# Editing an antibody Fv against a bacterial short-chain dehydrogenase

The target is a bacterial short-chain dehydrogenase, possibly a single domain of it.

Target sequence: MALLPHLKQGSKVANITSRMGSIADNGSGGYYGYRMSKAALNIASVSLAKDLLPKGVAVGIIHPGFVQTDMVGGAGDISADTAASRIKTRIDELTLETSGTFWHSNGEVLPW

Starting Fv, numbered sequentially along each chain: VH: QVQLQQSRAELARPGASVKMSCKASGYTSTIYFMQWVKQRPGQALEWIGYIDESSGTTKNNQKFKDKATLTADKSSSTAYMQLSSLTSDDSAVYYCARGFRMPKYWGQGTTLTVSS VL: DIVLTQSPAILSVTPGDSVSLSCRASQSIYIYLHWYQQRSHESPRLLITYAQFLASGIPSRFSGNGSGTDFTLNINSVETEDFGMYFCQQSENHPLTFGGGTKLEIK

In silico complex, binder last:
Amino acid sequence: MALLPHLKQGSKVANITSRMGSIADNGSGGYYGYRMSKAALNIASVSLAKDLLPKGVAVGIIHPGFVQTDMVGGAGDISADTAASRIKTRIDELTLETSGTFWHSNGEVLPW
Amino acid sequence: QVQLQQSRAELARPGASVKMSCKASGYTSTIYFMQWVKQRPGQALEWIGYIDESSGTTKNNQKFKDKATLTADKSSSTAYMQLSSLTSDDSAVYYCARGFRMPKYWGQGTTLTVSS
Amino acid sequence: DIVLTQSPAILSVTPGDSVSLSCRASQSIYIYLHWYQQRSHESPRLLITYAQFLASGIPSRFSGNGSGTDFTLNINSVETEDFGMYFCQQSENHPLTFGGGTKLEIK
């Protein structure tokens, strides 16, 4: 909340979260701490979107995809460069109309 | 700039069905929602529903659940609305409009006249 | 369904007058209220989003305010091209609903 005085009409906030925080999409269980942290980020981001809407500030809530990183040994569906490009697209297209929506970086709307 | 071209005016008999189209061009977003709205003279605008053209998912106003069927052909950027079991109450101008949560960019409208 | 009640139904004015159009919701819709203009024989045109934000290309003589249940569209110094119908529309909940409209006409 320390950035609120610096946000103005046309500003955008993008929160990088995970589909693993989705309640509706949790078919496999497990990962309690990670899932809880991302679910908390999801709901906090929705509240932020509502609070910032009268100020003309849009909030994006974005799952990057299953990204290939050194930590997972190259496993993953997409490269880090692809994920970064897709995230940039979501931010570029983010508007007040789409504020508070849970997105996959590929443009799909994700369930909560 | 988004442009929406709707199909030509329709004249139909009671009990028939019609299918009207809405072709989008100039659209640069990956969000492909198409809204449909009915306007009768002297009455408020009525929201019929939307289709998410990327997934085929629809949401209909309950009032139009058995009246209007929304479909799309993503490859041609064309949305369709079929109205069935027509009555004189279906005579109206029907608009398509691009917009995720509200009609934002409107087509020119398709006039439907249902007469015996 | 959320009912939007617009008043007055008809507003007769002379170009140069400033006017306010009212839209009231049957329940709170926060700021999820949008305004449209429809000139005779034309499609609706988006004017204001989320109670207060001007849509692209809309002149600054239009403004909006309100939240909750009571909303106002203001037109400062009405111009001849401003005559026509004005509708409010809510996007808080489905079904999306429209007000009955206010006709702005020349006196």

All structures and binding effects described here are computed; none has been measured.

## Heavy F100->L and light F53->I

Shrinking these aromatics is predicted to impair binding severely. In the parent sequence, heavy F100 in CDR-H3 rests against target E97, T98, T101 and W103, while light F53 in CDR-L2 covers target Q9, P54, G56 and L96. Aliphatic side chains may fill these surfaces poorly, but the candidate has no reliable pose to show it.

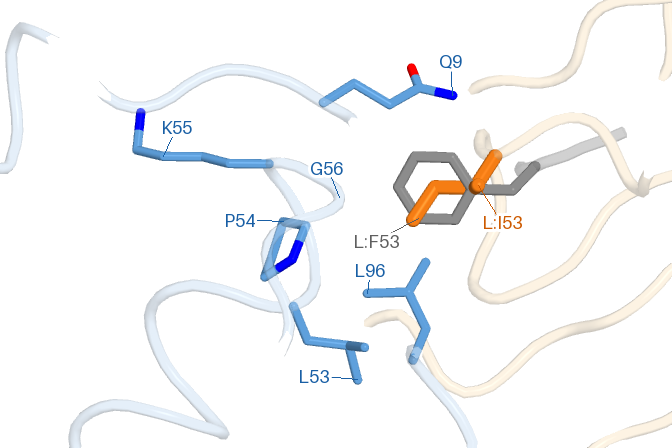
Light F53->I near target Q9, P54, G56 and L96, with the old side chain gray, the new one orange and target residues blue. The close-ups each come from a single predicted structure, whose polar contacts are dashed; a bond that most other predictions lack is treated as absent in the text.

## Heavy S29->F, heavy F100->W and light Y32->F

This candidate comes out far behind in the prediction, and its placement is uncertain. Light Y32->F in CDR-L1 removes the hydroxyl suited to the parent's hydrogen bond with target K50. The heavy edits add bulk beside target E93 and W103, respectively. Any of them could be responsible.

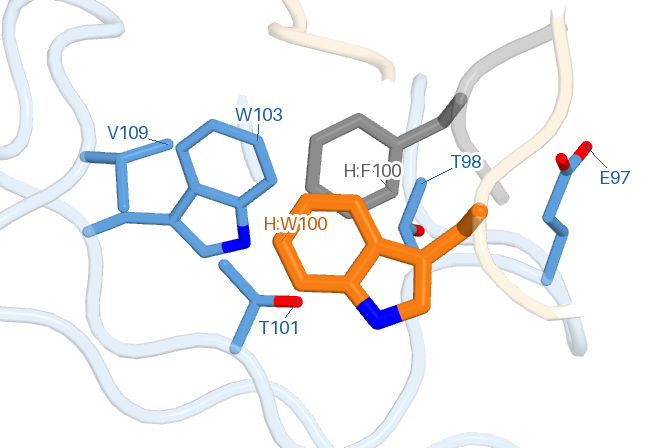
Heavy F100->W with target E97, T98, T101, W103 and V109.

## Heavy G99->K and light Y32->R

Predicted affinity decreases sharply with these positive charges, and no dependable pose emerges. Light Y32 bonds to target K50 and leans on target L53, so arginine there could face charge repulsion. Heavy G99 only grazes target E97, but lysine may not fit where CDR-H3 has a glycine.

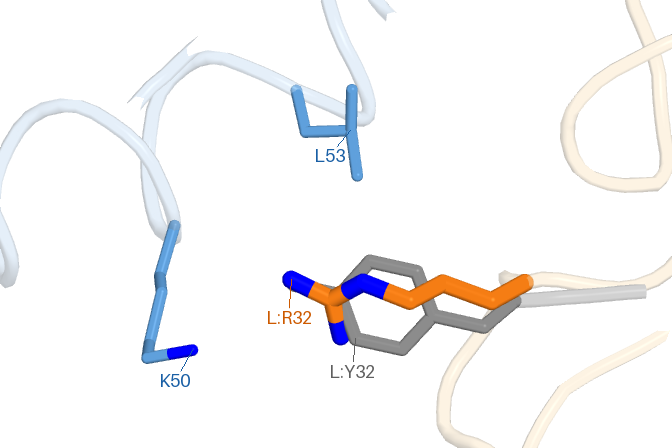
Light Y32->R beside target K50 and L53.

## Heavy M102->F, light I31->L and light Q52->F

Together these edits are predicted to improve binding, and the candidate becomes the parent sequence. Heavy F102 still lies against target E97, and light L31 against target L53 and P54. Light F52 trades a hydrogen bond to the backbone of target P54 for packing on that residue, while light Y30 and F53 lose their hold on it. Better nonpolar fit is plausible, though no edit can be credited alone.

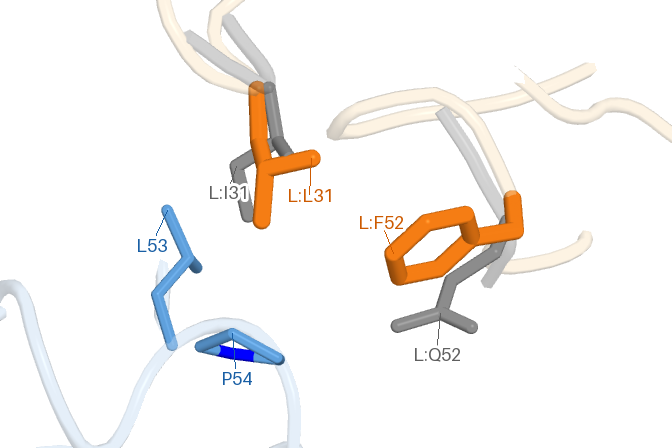
Light I31->L and Q52->F with target L53 and P54.

## Heavy R101->K and light F53->S

The pair comes out behind in the prediction. Heavy R101 in CDR-H3 hydrogen-bonds to target T101 and the backbone of target E97 and S99. Lysine keeps the charge and its own backbone bond to target E97 but loses those links, suggesting that arginine's branched donor group matters. Light S53 also gives up the ring's packing on target Q9, G56 and L96.

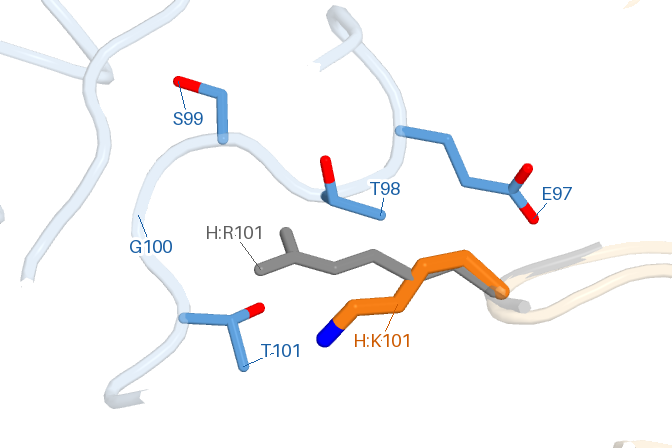
Heavy R101->K beside the target loop from E97 to T101.

## Heavy Y32->K and heavy T57->K

Predicted affinity increases with these lysines in CDR-H1 and CDR-H2, and both are carried forward. Neither position touches the target steadily before or after. Elsewhere, heavy S29 gains a hydrogen bond to target E93, and heavy R101 loses one to the backbone of target E97. The contacts do not explain the gain, though longer-range attraction to the target's glutamates may contribute.

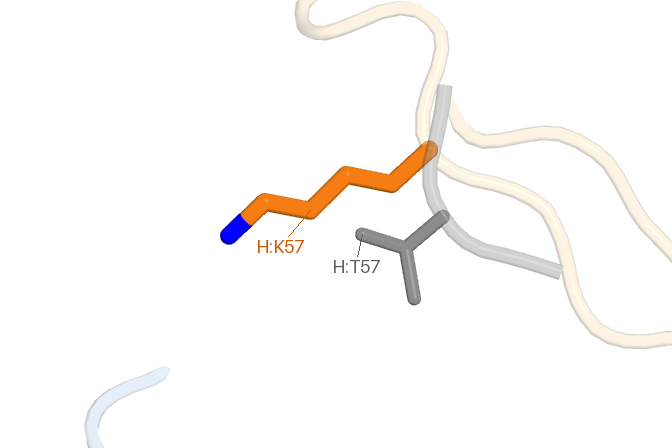
Heavy T57->K, with no target residue close enough to draw.

## Heavy D52->N, heavy K104->H and light E92->N

These edits leave predicted binding about the same and are not kept. In CDR-H3, heavy H104 replaces a salt bridge to target E97 with a hydrogen bond and packing, while heavy F102 gains a backbone bond to that glutamate. The exchange may be roughly even. Heavy position 52 and light position 92 remain without steady contacts.

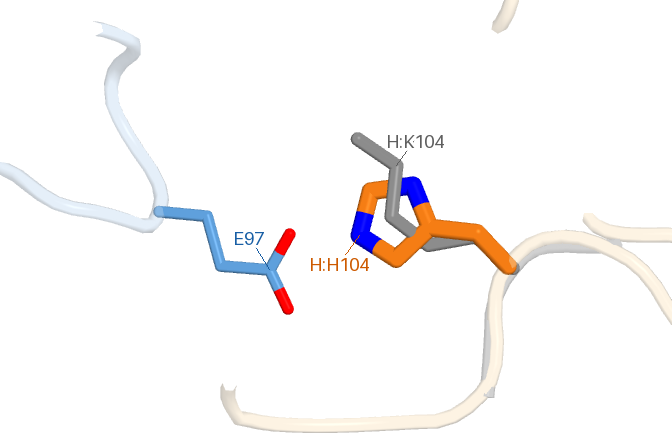
Heavy K104->H beside target E97.

## Heavy R101->L, light Y30->D and light F53->T

The candidate falls far behind the parent sequence in the prediction, without a trustworthy pose. Leucine cannot supply heavy R101's side-chain hydrogen bond to target T101. The light edits remove rings that lie against target K50 and L53 (light Y30) and target Q9, G56 and L96 (light F53). These costs cannot be separated.

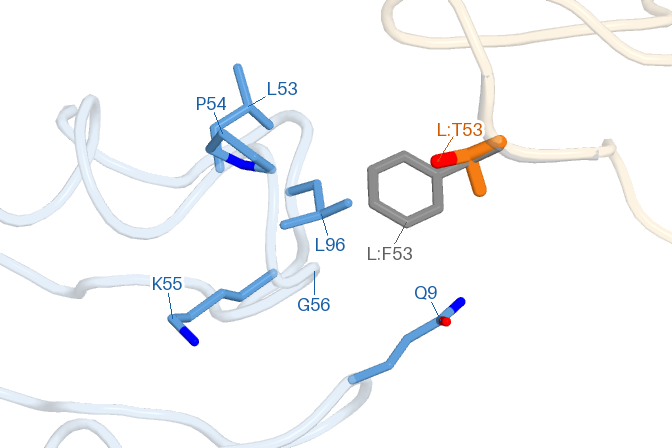
Light F53->T overlaid on the parent's pose, near target Q9, P54, G56 and L96.

## Heavy D52->N and heavy P103->A

This combination comes out ahead in the prediction and becomes the parent sequence. Heavy N52 in CDR-H2 now hydrogen-bonds to target E108 and the backbone of target G107, where a neutral amide should suit better than a negative charge. Heavy T30, I31 and F33 gain packing on target T89, R90 and W103, respectively, although some contacts lapse, including heavy K104's salt bridge.

Heavy A103 has no steady contact. Since heavy N52 made no such bonds in the earlier candidate containing it, removing the CDR-H3 proline may help the Fv settle differently.

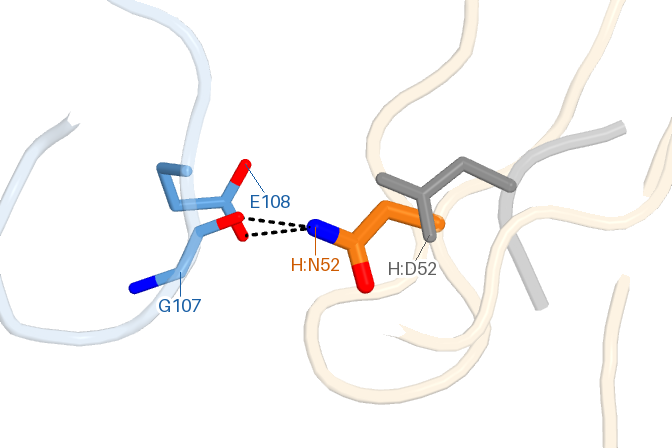
Heavy D52->N with target G107 and E108.

## Heavy N52->K, light Y30->P and light E92->K

A large decrease in predicted affinity follows these edits. Heavy K52 keeps the bond to target G107 but loses the one to target E108, despite their opposite charges. Light P30 abandons tyrosine's packing and hydrogen bond at target K50, and light K92 loses a faint contact there. Heavy F100 also slips from target T101 and V109, suggesting a wider disturbance.

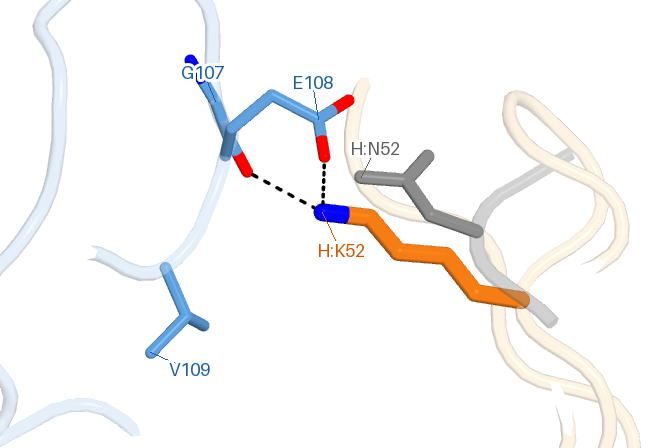
Heavy N52->K near target G107, E108 and V109.

## Heavy F100->L, light Y50->L and light F52->N

Replacing these rings is predicted to impair binding greatly. Heavy L100 still reaches target E97 and W103, but no longer T101 or V109. In CDR-L2, light L50 keeps its packing on target L53 and L96 but loses the hydrogen bond to the latter's backbone, and light N52 leaves target P54. The smaller side chains probably cover too little surface between them.

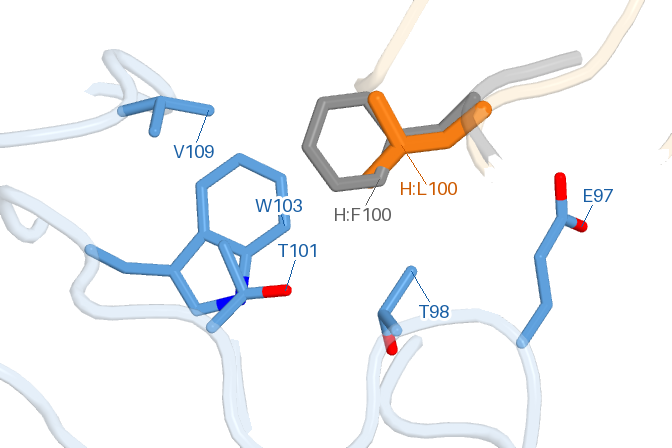
Heavy F100->L with target E97, T98, T101, W103 and V109.

## Heavy R101->E and light F52->Y

Predicted affinity drops steeply, and the model cannot place the Fv confidently. Light Y52 merely adds a hydroxyl to the ring beside target P54. Heavy E101 is the likelier cause, since it replaces hydrogen-bond donors with a negative charge next to target E97 and the loop's backbone oxygens.

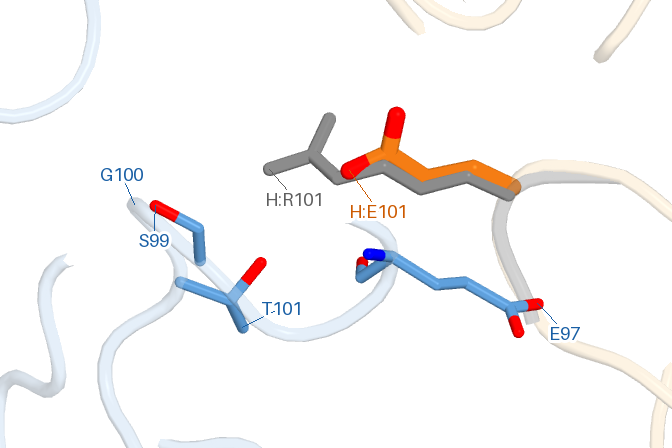
Heavy R101->E overlaid on the parent's pose, near target E97, S99, G100 and T101.

## Heavy M34->I and light F52->Q

The prediction is essentially unchanged, so the parent sequence stays. Heavy position 34 has no steady target contact with either residue. Light Q52 recovers its hydrogen bond to the backbone of target P54, and light F53 packs on that proline again. This site appears to accept either arrangement.

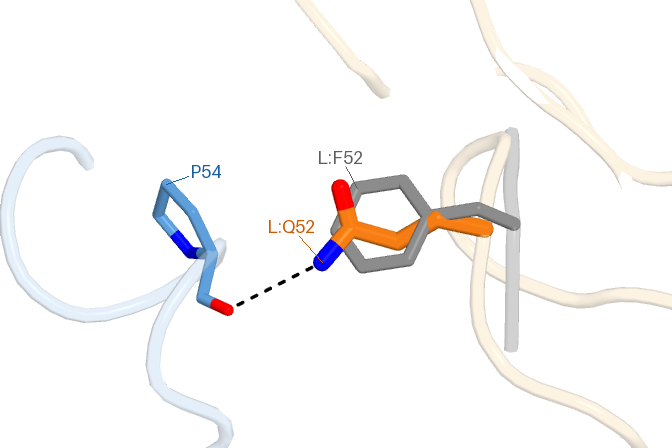
Light F52->Q beside target P54.

## Heavy K57->N, heavy R101->N and light L31->I

Binding is predicted to weaken with this set. Heavy N57 gains a hydrogen bond to target E108, and light I31 retains the packing on target L53 and P54. The shorter heavy N101 bonds only to the backbone of target E97, giving up packing there and the bonds to target S99 and T101. That loss probably outweighs the new bond.

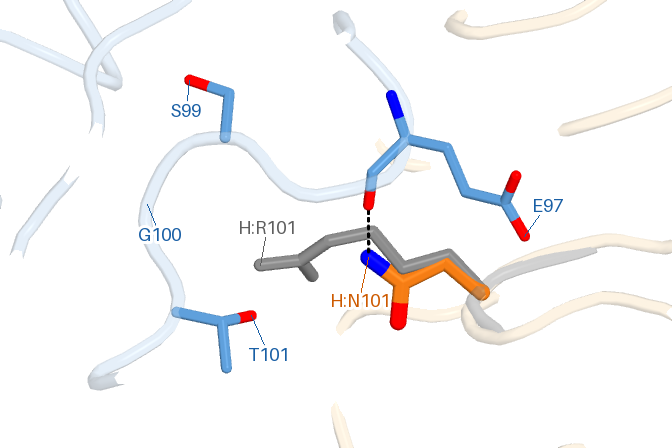
Heavy R101->N with target E97, S99, G100 and T101.

## Heavy T30->Q and light Y50->F

This candidate finishes level in the prediction and is set aside. Heavy Q30 in CDR-H1 keeps its backbone bond to target E93 and packing on T89, but loses the side-chain bonds to target R90 and E93. Light F50 exchanges the bond to target L96's backbone for packing on target E97. Those hydrogen bonds seem dispensable here.

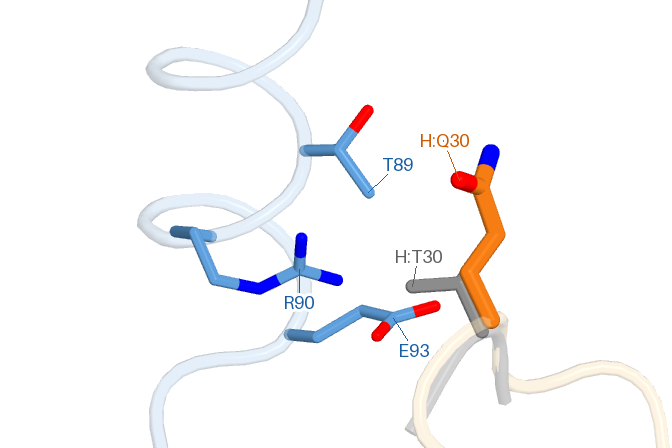
Heavy T30->Q near target T89, R90 and E93.

## Heavy T30->S and heavy F102->Y

Predicted affinity holds steady, and neither edit is adopted. Heavy S30 preserves the hydrogen bonds to target R90 and E93 while shedding threonine's packing on target T89 and E93. Heavy Y102 rests on target E97 as phenylalanine does. Neither the lost methyl nor the added hydroxyl appears to matter much.

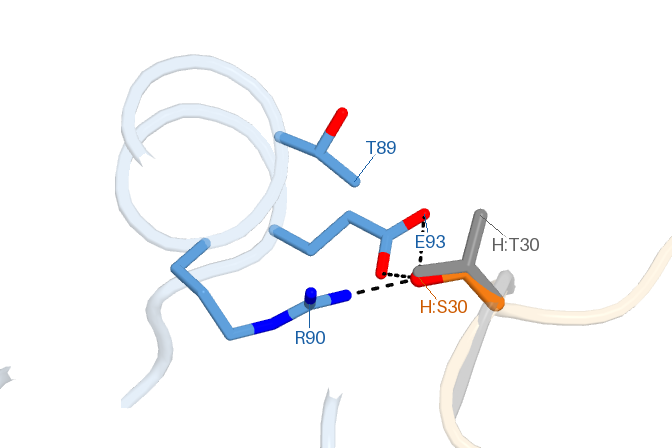
Heavy T30->S near target T89, R90 and E93.

## Heavy F100->I and light F52->D

Against the parent sequence, these edits come out behind in the prediction. Like leucine, heavy I100 holds target E97 and W103 but misses T101 and V109. Light D52 loses contact with target P54, whose ring and backbone oxygen offer little to a carboxylate. Both losses may contribute.

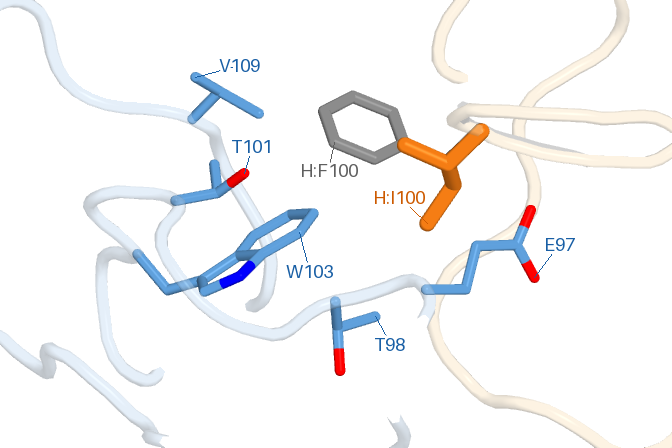
Heavy F100->I with target E97, T98, T101, W103 and V109.

## Heavy F100->N and light Y30->D

These polar replacements are predicted to impair binding heavily, leaving no credible pose. Asparagine is a poor substitute for the ring against target W103 and V109. Light D30 could in principle pair with target K50, but it sacrifices tyrosine's broad packing surface. The parent sequence is retained.

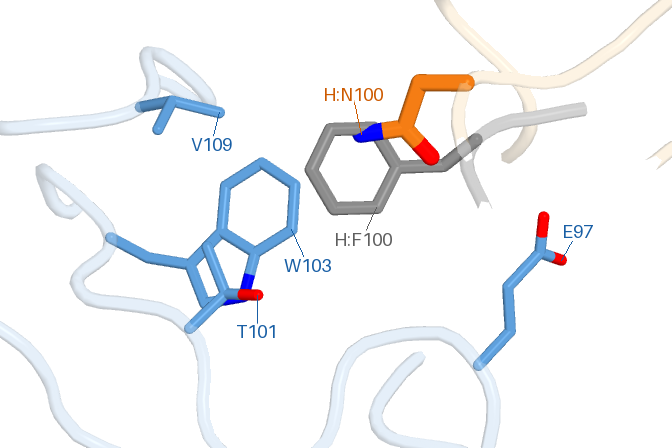
Heavy F100->N overlaid on the parent's pose, near target E97, T101, W103 and V109.

## The resulting design

The best design carries heavy Y32->K, D52->N, T57->K, M102->F and P103->A, with light I31->L and Q52->F. It comes out far ahead of the starting Fv in the prediction, with a confidently modelled interface.

Final sequence: VH: QVQLQQSRAELARPGASVKMSCKASGYTSTIKFMQWVKQRPGQALEWIGYINESSGKTKNNQKFKDKATLTADKSSSTAYMQLSSLTSDDSAVYYCARGFRFAKYWGQGTTLTVSS VL: DIVLTQSPAILSVTPGDSVSLSCRASQSIYLYLHWYQQRSHESPRLLITYAFFLASGIPSRFSGNGSGTDFTLNINSVETEDFGMYFCQQSENHPLTFGGGTKLEIK

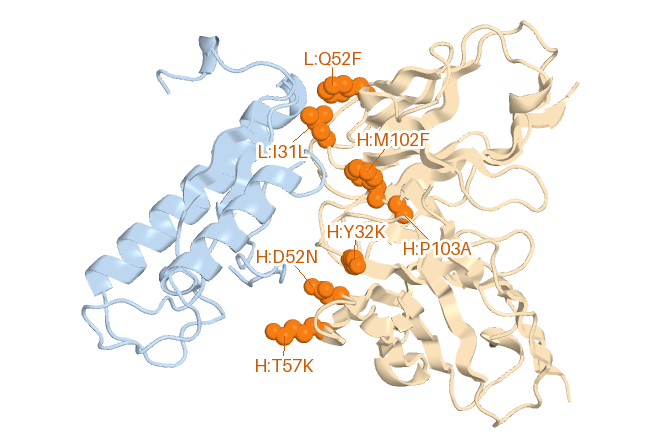
The final complex, with the target pale blue, the binder pale orange and side chains that differ from the start as orange spheres.

## What this target wants from a binder

At the target's loop around E97, the predictions favor phenylalanine at heavy 100, reaching target W103 and V109, and arginine at heavy 101, donating hydrogen bonds. Every candidate replacing either falls behind, though always alongside other edits. Heavy 102 accepts phenylalanine or tyrosine.

Around target K50, L53, P54 and L96, they favor aromatics at light 30, 32, 50 and 53, with leucine or isoleucine at light 31. Light 52 can offer either a packing ring or glutamine's hydrogen bond.

At the edges, heavy N52 suits target G107 and E108, in company with heavy A103, while heavy 30 tolerates threonine, serine or glutamine beside target E93. Lysines at heavy 32 and 57 are favored as a pair, for uncertain reasons.

The predictions argue against shrinking the contacting rings, placing a negative charge at heavy 101, and trading a well-fitted side chain for one that merely promises a charge pair.